# Mutating a minibinder against a CopC domain-containing protein

The target is a bacterial CopC domain-containing protein.

Target sequence: MQFMRMTGQALSIGLILSVLSVQALGHSALKGSFPAKGSELNVRPDTISLEFNGPVRLVKFELTVGGNKISTDFLAAAEPLGSYEISVGESSIGQFEADFSIIGADGHLVRDTLSFSVK

Starting binder sequence: DEEEEEEELEELLLDLLQGQDKKDVLEIYEKFKEIQKNSKDPKKAFKEFLKEYGKENPNVKAIYDYLEKNDQWKNFGKVLHKVVKKLMQ

Folding the sequences together gives this model.
């Protein structure tokens, strides 16, 4: 029991970390974006880019500035894609927040937020 | 868990249908009700309807693919009813 319990706890901690690492590599997590998360820009972006760890279906993309909705050209994709380019309809200054949802490779819905500011 | 699966389906339908023309959302809902009432095999009939509808509507295609991948057809009617009520307020 002692050896299995000590081994089990170490394996459980390692397995949790390993499983999280593997899932992040093989699942629909945001790999990168432009603008980068938490960045501050001096130039208003015309386009927001999302890069994912693999093919995902982007099913929602809602953009706000200071809590006010900003129009985009987002349309749900017919097929899963590894990256998305979304045009921003209005130029604005302030705190941008993009709330988006994807269907990942495992078929489940995942929600996330991209935030950045424009001076 | 069944409640978590229904909640995820509800969120998906809200995300995909909130931007659709309300007329189109109502058409899907009314067709679902018609098929449930009139078809000898409602599940098969509605699957075929939604598949055909999805050929020209990427949001509906995404719904169809999700329902098949996650075997959520059994929950669709209940969740769709709830979503339509929210969207038509």
């Amino acid at each position: 029991m002692q050896f299995m319990r000590m081994t089990g706890q170490a394996l459980s901690i390692g397995l949790i970390l390993s499983v999280l690492s593997v899932q992040a590599l093989g699942h629909s997590a945001l790999k990168g974006s432009f603008p980068a998360k938490g960045s501050e820009l001096n130039v208003r972006p015309d386009t927001i880019s999302l890069e994912f760890n693999g093919p995902v279906r982007l099913v929602k993309f809602e953009l706000t500035v200071g809590g006010n909705k900003i129009s985009t050209d987002f349309l749900a994709a017919a097929e899963p894609l590894g990256s998305y380019e979304i045009s921003v309809g209005e130029s604005s200054i302030g705190q941008f927040e993009a709330d988006f949802s994807i269907i990942g490779a495992d078929g489940h819905l995942v929600r996330d937020t991209l935030s950045f500011s424009v001076k | 868990d069944e409640e978590e699966e229904e909640e995820e389906l509800e969120e998906l339908l809200l995300d995909l249908l909130q931007g659709q023309d309300k007329k189109d959302v109502l058409e899907i809902y009314e067709k679902f009700k018609e098929i449930q009432k009139n078809s000898k095999d409602p599940k098969k009939a509605f699957k075929e309807f939604l598949k055909e509808y999805g050929k020209e509507n990427p949001n509906v295609k995404a719904i169809y693919d999700y329902l098949e991948k996650n075997d959520q057809w059994k929950n669709f009617g209940k969740v769709l009813h709830k979503v339509v009520k929210k969207l038509m307020q």

All structures and binding outcomes here are computed predictions, untested by experiment.

## D65T

Asp65, on binder helix 4, forms a salt bridge with the target's Arg57. Replacing it with threonine is predicted to diminish binding sharply, so the starting design remains the reference, the best so far and the basis for the next variant. The mutant cannot be placed reliably on the target, probably because a short, neutral side chain cannot replace the charge pair.

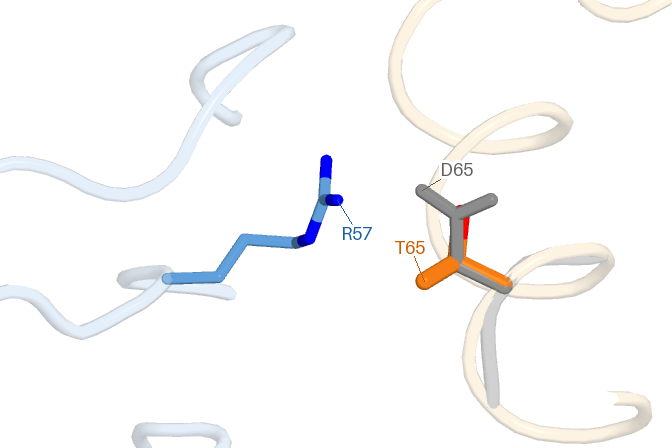
D65T overlaid on the earlier pose beside target Arg57, with the old side chain gray, the new one orange and the target blue. The close-ups each come from a single predicted structure, whose polar contacts are dashed; only those that persist from model to model count as bonds in the text.

## E11M, N57L and N59D

In the binder, Glu11 pairs with target Arg111, the loop residue Asn57 has no stable partner, and Asn59 grazes target Ala76. The variant scores below the reference and is dropped. Its binding mode is uncertain, and the cost cannot be assigned to any one mutation.

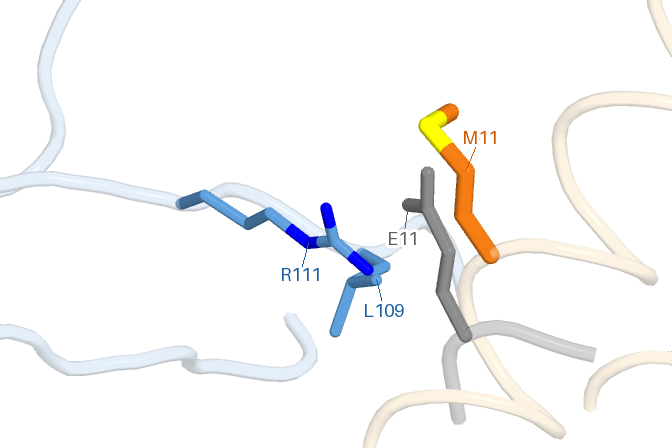
E11M beside target Leu109 and Arg111.

## E8L

Glu8, on binder helix 1, lies against target His108 and Leu109, hydrogen-bonding to the histidine and to the leucine's backbone. With leucine here the design scores far below the reference, and Glu8 stays. No dependable complex emerges. Leucine could still pack but its side chain accepts no hydrogen bonds, which suggests that the polar contacts are what matter.

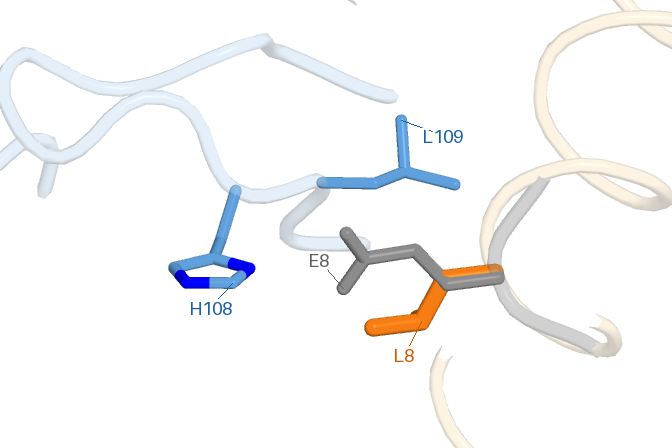
E8L on the earlier pose, with target His108 and Leu109.

## G19M

Gly19, further along binder helix 1, makes no consistent contact with the target. Methionine is predicted to boost binding, and this variant becomes the reference. The new side chain rests against target Lys60 and Phe74, likely covering nonpolar surface that glycine left open. Other contacts shift too: binder Leu16 now meets target Ile103, while binder Asn70 loses a hydrogen bond to the backbone of target Gly107.

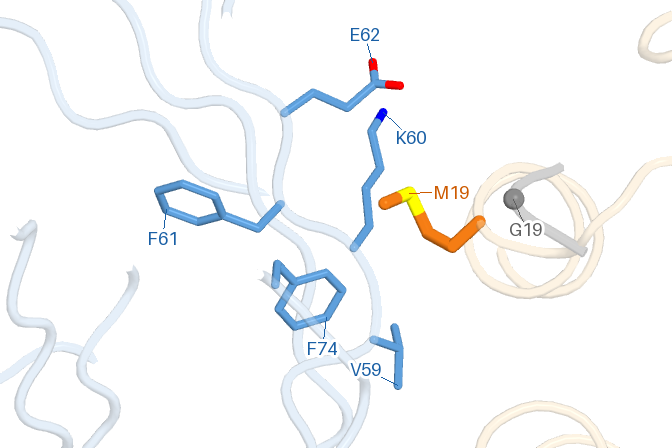
G19M among target Val59, Lys60, Phe61, Glu62 and Phe74.

## E11M, L14E and Q18E

All three sites are on binder helix 1. Glu11 forms a salt bridge with target Arg111, which Leu14 only brushes, and Gln18 lies against target Lys60 while hydrogen-bonding to target Glu62. Together the mutations are predicted to stabilize the complex, and all are carried forward.

Met11 keeps the packing and backbone hydrogen bond to Arg111, while Glu14 takes over the salt bridge. Glu18 pairs with Lys60, though it sits near the similarly charged Glu62. The likely benefit is that both basic target residues have a new acidic partner, but no mutation can be credited alone.

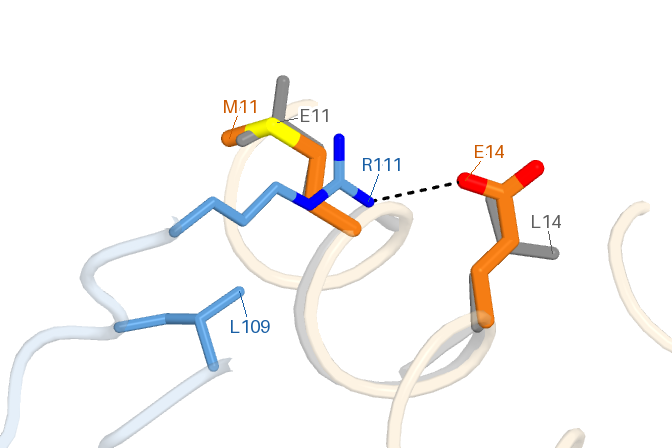
E11M and L14E with target Leu109 and Arg111.

## K43E and N70Q

Binder Lys43, on helix 3, has no regular target contact, and Asn70, on helix 4, only skims target Gly107 and His108. The pair scores above the reference and replaces it. Gln70, one methylene longer, hydrogen-bonds to the backbone of target Asp106. That extra reach is a plausible explanation, although Glu43, still out of contact, could contribute through the binder's charge or fold.

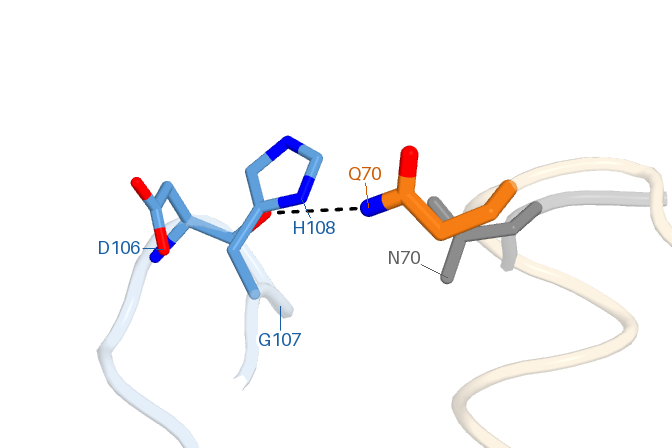
N70Q beside target Asp106, Gly107 and His108.

## M11E, L12V and K69H

Binder Met11 lies against target Arg111, and Leu12 against target Ile103 and Leu109. Binder Lys69 follows a target loop, touching Asp106 and Gly107 and hydrogen-bonding to the Ala105 backbone. This combination is predicted to diminish binding and is set aside.

Glu11 recovers its salt bridge, but Val12 no longer reaches Ile103, His69 hardly meets the loop, and binder Gln70 loses its bond to Asp106. The shorter side chains at 12 and 69 seem to give up more than the charge pair returns.

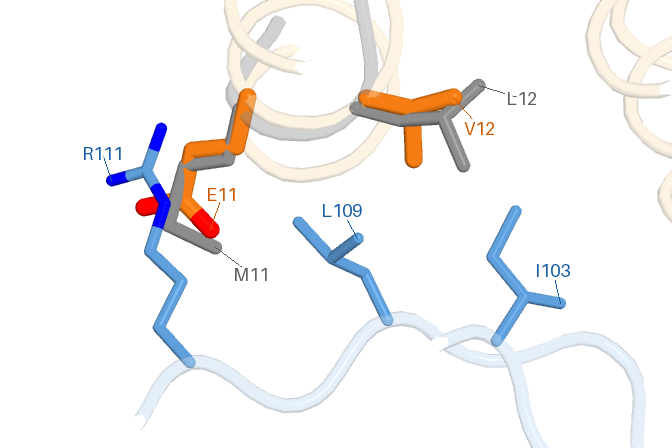
M11E and L12V with target Ile103, Leu109 and Arg111.

## E8H, M11W and D15N

Binder Glu8 hydrogen-bonds to target His108, and Met11 leans on target Arg111. Binder Asp15 forms salt bridges with target Lys60 and Arg111 and a hydrogen bond with target Ser101. The variant is predicted to destabilize the complex severely and is discarded. It has no trustworthy pose to inspect. Removing two engaged carboxylates is a likely cause, and the bulk of tryptophan may add to it.

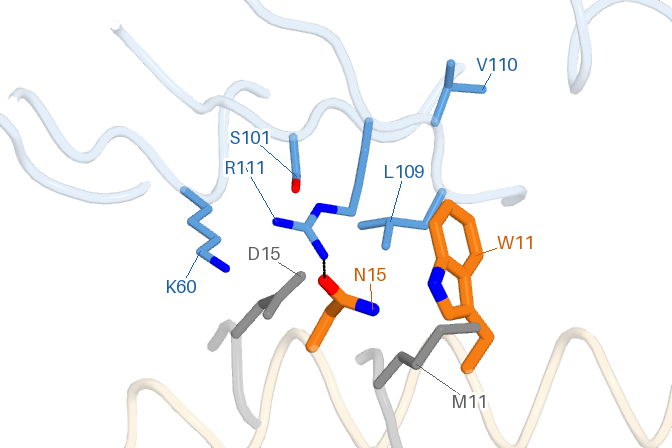
D15N and M11W near target Lys60, Ser101, Leu109 and Arg111.

## F32L

Phe32 belongs to binder helix 2 and has no lasting contact with the target. Leucine scores above the reference and is kept.

Leu32 does not engage the target either. Elsewhere, binder Glu8 and Met11 gain packing against target Leu109 and binder Gln70 bonds to the backbone of target Gly107, while binder Asn59 loses a bond to the backbone of target Val59. The effect is presumably indirect, perhaps a change in how the helices settle together.

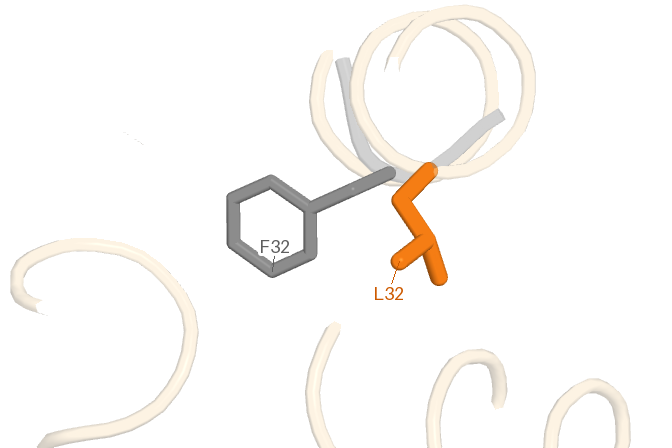
F32L, with the old binder overlaid on the new pose and no target residue near enough to draw.

## F49Y

This mutation adds a hydroxyl to Phe49 on binder helix 3, also outside the interface. It is predicted to diminish binding, so phenylalanine stays. Tyr49 finds no target partner, and the contacts do not explain the loss.

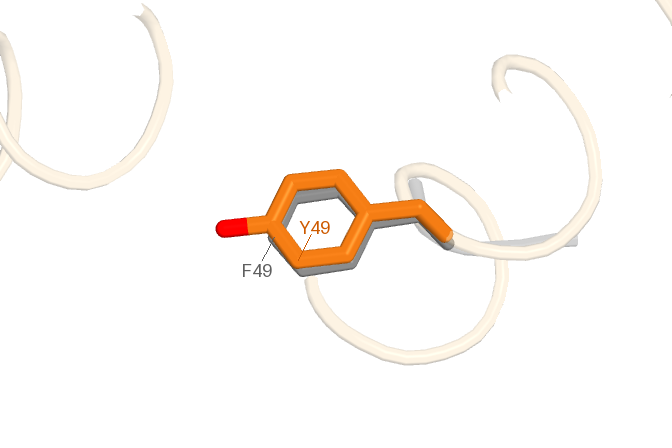
F49Y, with no target residue close enough to show.

## E8K, E14D and D15N

These acids on binder helix 1 all engage the target: Glu8 at His108 and Leu109, Glu14 at Arg111, and Asp15 at Lys60, Ser101 and Arg111. The variant scores far below the reference and goes no further. Its placement is unresolved, but reversing one charge, shortening a second acid and neutralizing a third probably spoils the match to this basic surface.

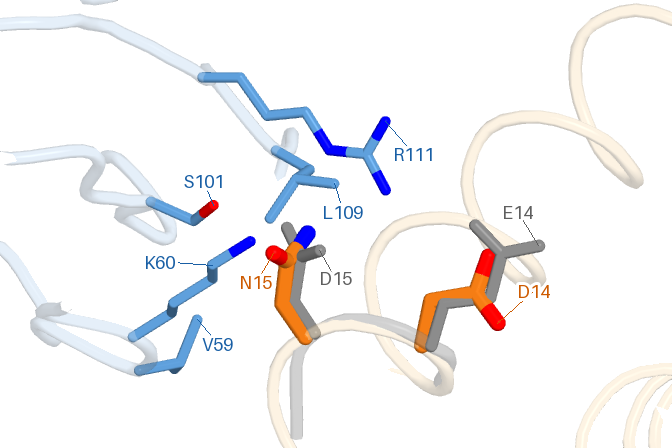
D15N and E14D on the earlier pose, near target Lys60, Ser101 and Arg111.

## E18D

Binder Glu18 both lies along target Lys60 and pairs with its charge. Shortening it to aspartate is predicted to destabilize the complex, and the reference stands. Asp18 loses both interactions yet remains near target Glu62, and binder Met11 slips off target Leu109. The shorter acid apparently keeps the repulsion without reaching the lysine that offsets it.

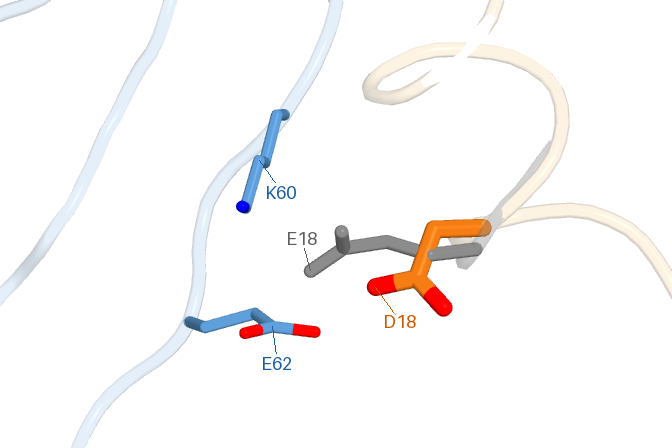
E18D with target Lys60 and Glu62.

## D15Y, K61Q and K69R

Binder Asp15 links target Lys60, Ser101 and Arg111. On binder helix 4, Lys61 sits near the positive charge of target Arg57, and Lys69 touches target Asp106 and Gly107. Changing all three is predicted to diminish binding greatly, and none is retained. No convincing arrangement of the complex is found. A bulky ring in place of Asp15 is the main suspect, and could mask any benefit from removing Lys61's charge.

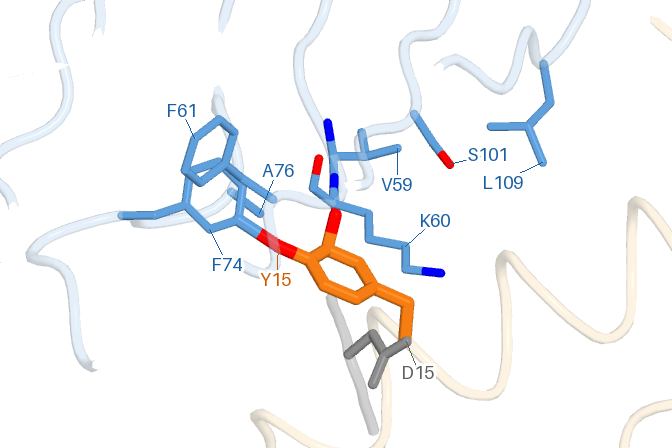
D15Y among target residues including Val59, Lys60, Phe74 and Ser101.

## N59P and M88Y

Asn59, near the start of binder helix 4, makes only glancing contact with target Ala76, and Met88, on helix 5, has no settled target partner. This variant scores above the reference and takes its place.

Pro59 sits against Ala76, and binder Met19 extends its contacts to target Phe61. Proline is often comfortable in a helix's first turn and may steady it here. Tyr88 stays off the target, though its contribution cannot be separated out.

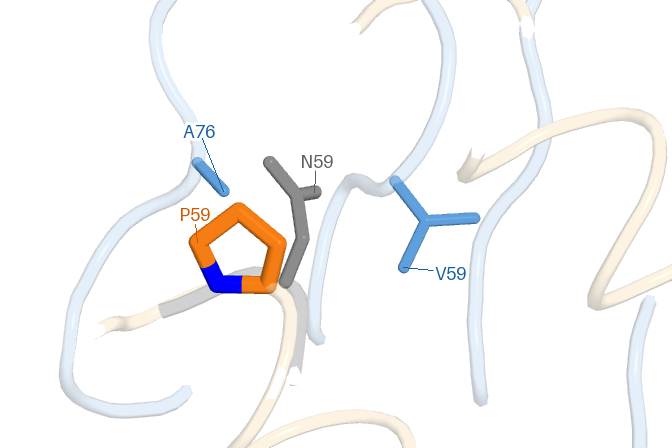
N59P beside target Val59 and Ala76.

## M11P, E18R and P58Q

Binder Met11 covers target Leu109 and Arg111, binder Glu18 pairs with target Lys60, and binder Pro58 rests on the target loop of Ala76, Ala77 and Ala78. The mutations are predicted to destabilize the complex heavily and are left behind.

Without a credible pose, each is suspect. Proline in mid-helix tends to distort the backbone, arginine would face a positive lysine, and glutamine brings a polar group to the alanine loop.

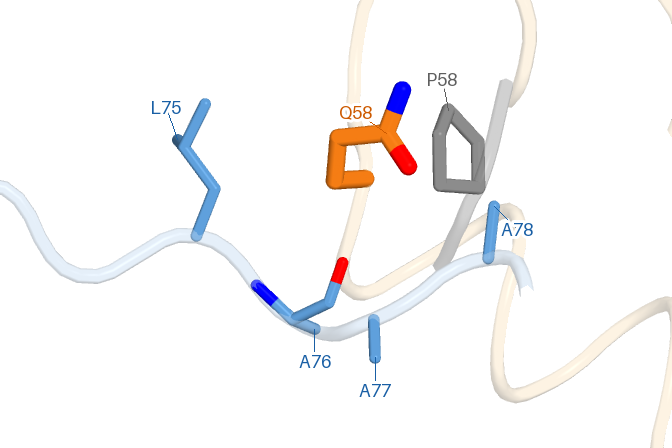
P58Q beside target Leu75, Ala76, Ala77 and Ala78.

## M19L

Binder Met19 contacts target Lys60, Phe61 and Phe74. Leucine scores below the reference, so methionine is retained. Leu19 still meets Lys60 and Phe74 but misses Phe61, and binder Glu18 and Lys69 lose some packing as well. The site seems to prefer the reach and flexibility of an unbranched chain.

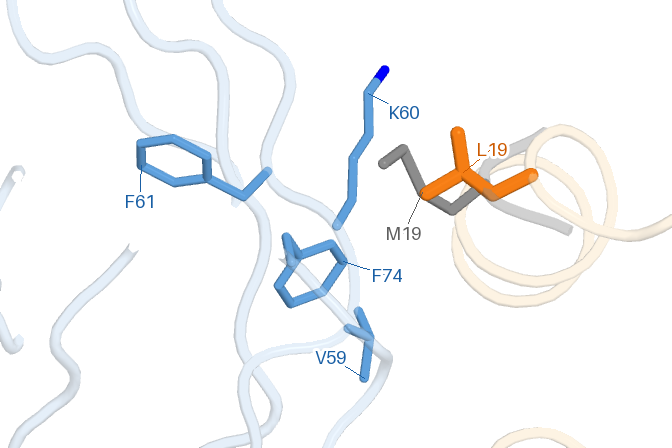
M19L with target Val59, Lys60, Phe61 and Phe74.

## M11L

The same exchange is made at binder Met11, which lies across target Leu109 and Arg111. The variant scores about level with the reference, which stays in place. Leu11 keeps only the Arg111 contact, suggesting that touching Leu109 from this position adds little.

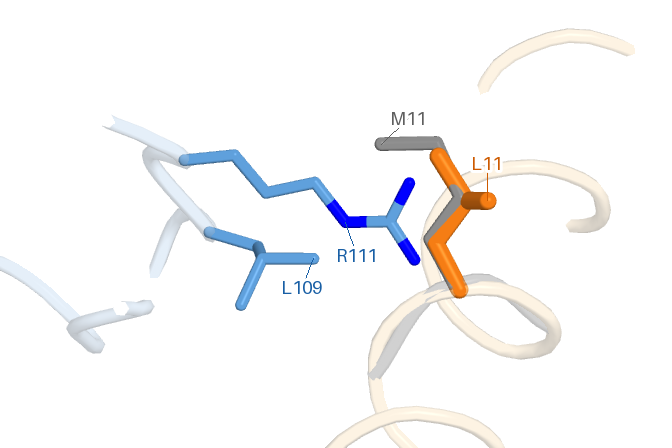
M11L beside target Leu109 and Arg111.

## N57M

Asn57, in the binder loop before helix 4, has no persistent target contact. Methionine leaves predicted binding essentially unchanged and is not adopted. Met57 also finds no partner, which fits the neutral result.

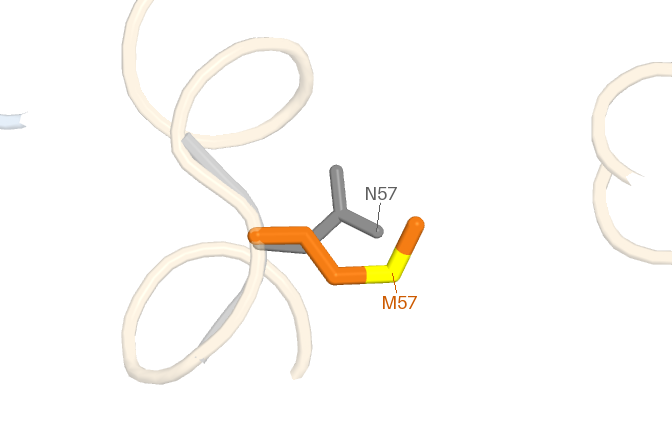
N57M, with the old binder overlaid on the new pose and no target residue within drawing range.

## The best design and what the target wants

The best design is the reference established by N59P and M88Y. It also carries E11M, L14E, Q18E, G19M, F32L, K43E and N70Q, and it scores far above the start, with a confidently predicted interface.

Final binder sequence: DEEEEEEELEMLLEDLLEMQDKKDVLEIYEKLKEIQKNSKDPEKAFKEFLKEYGKENPPVKAIYDYLEKQDQWKNFGKVLHKVVKKLYQ

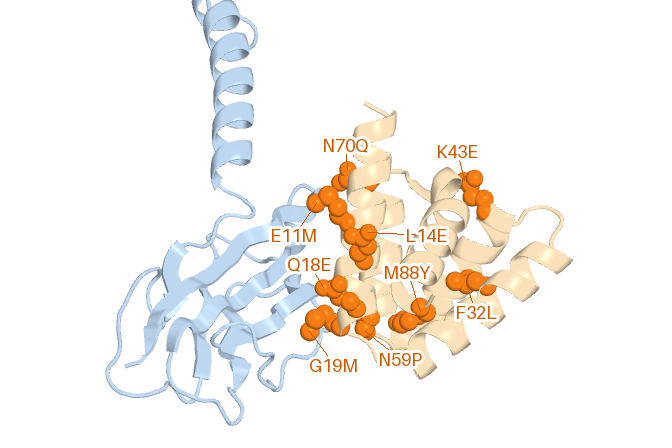
The final complex, with the target pale blue, the binder pale orange and side chains changed from the start as orange spheres.

The predictions favor an interface carried by binder helices 1 and 4. Helix 1 needs well-placed acids: Glu8 for target His108 and the Leu109 backbone, and Glu14, Asp15 and Glu18 for target Arg111 and Lys60. Nonpolar side chains fill in between, with methionine or leucine at 11, leucines at 12 and 16 over the target's Val59, Ile103 and Leu109 patch, and methionine at 19 reaching target Phe61 and Phe74.

On helix 4, the favored design sets prolines 58 and 59 against the target's alanine loop, Asp65 against target Arg57 and Tyr66 against target Ile103. The long polar side chains of binder Lys69 and Gln70 reach target Asp106 and Gly107.

Above all, the predictions argue against losing the acids at 8, 15 and 65, although position 15 changes only alongside other mutations. They also disfavor shorter side chains at 18 and 19 and, less certainly, at 12 and 69, as well as positive charge or proline on the binding face of helix 1. Positions outside the interface deserve care too, since mutations at 32 and 49 move predicted binding in opposite directions.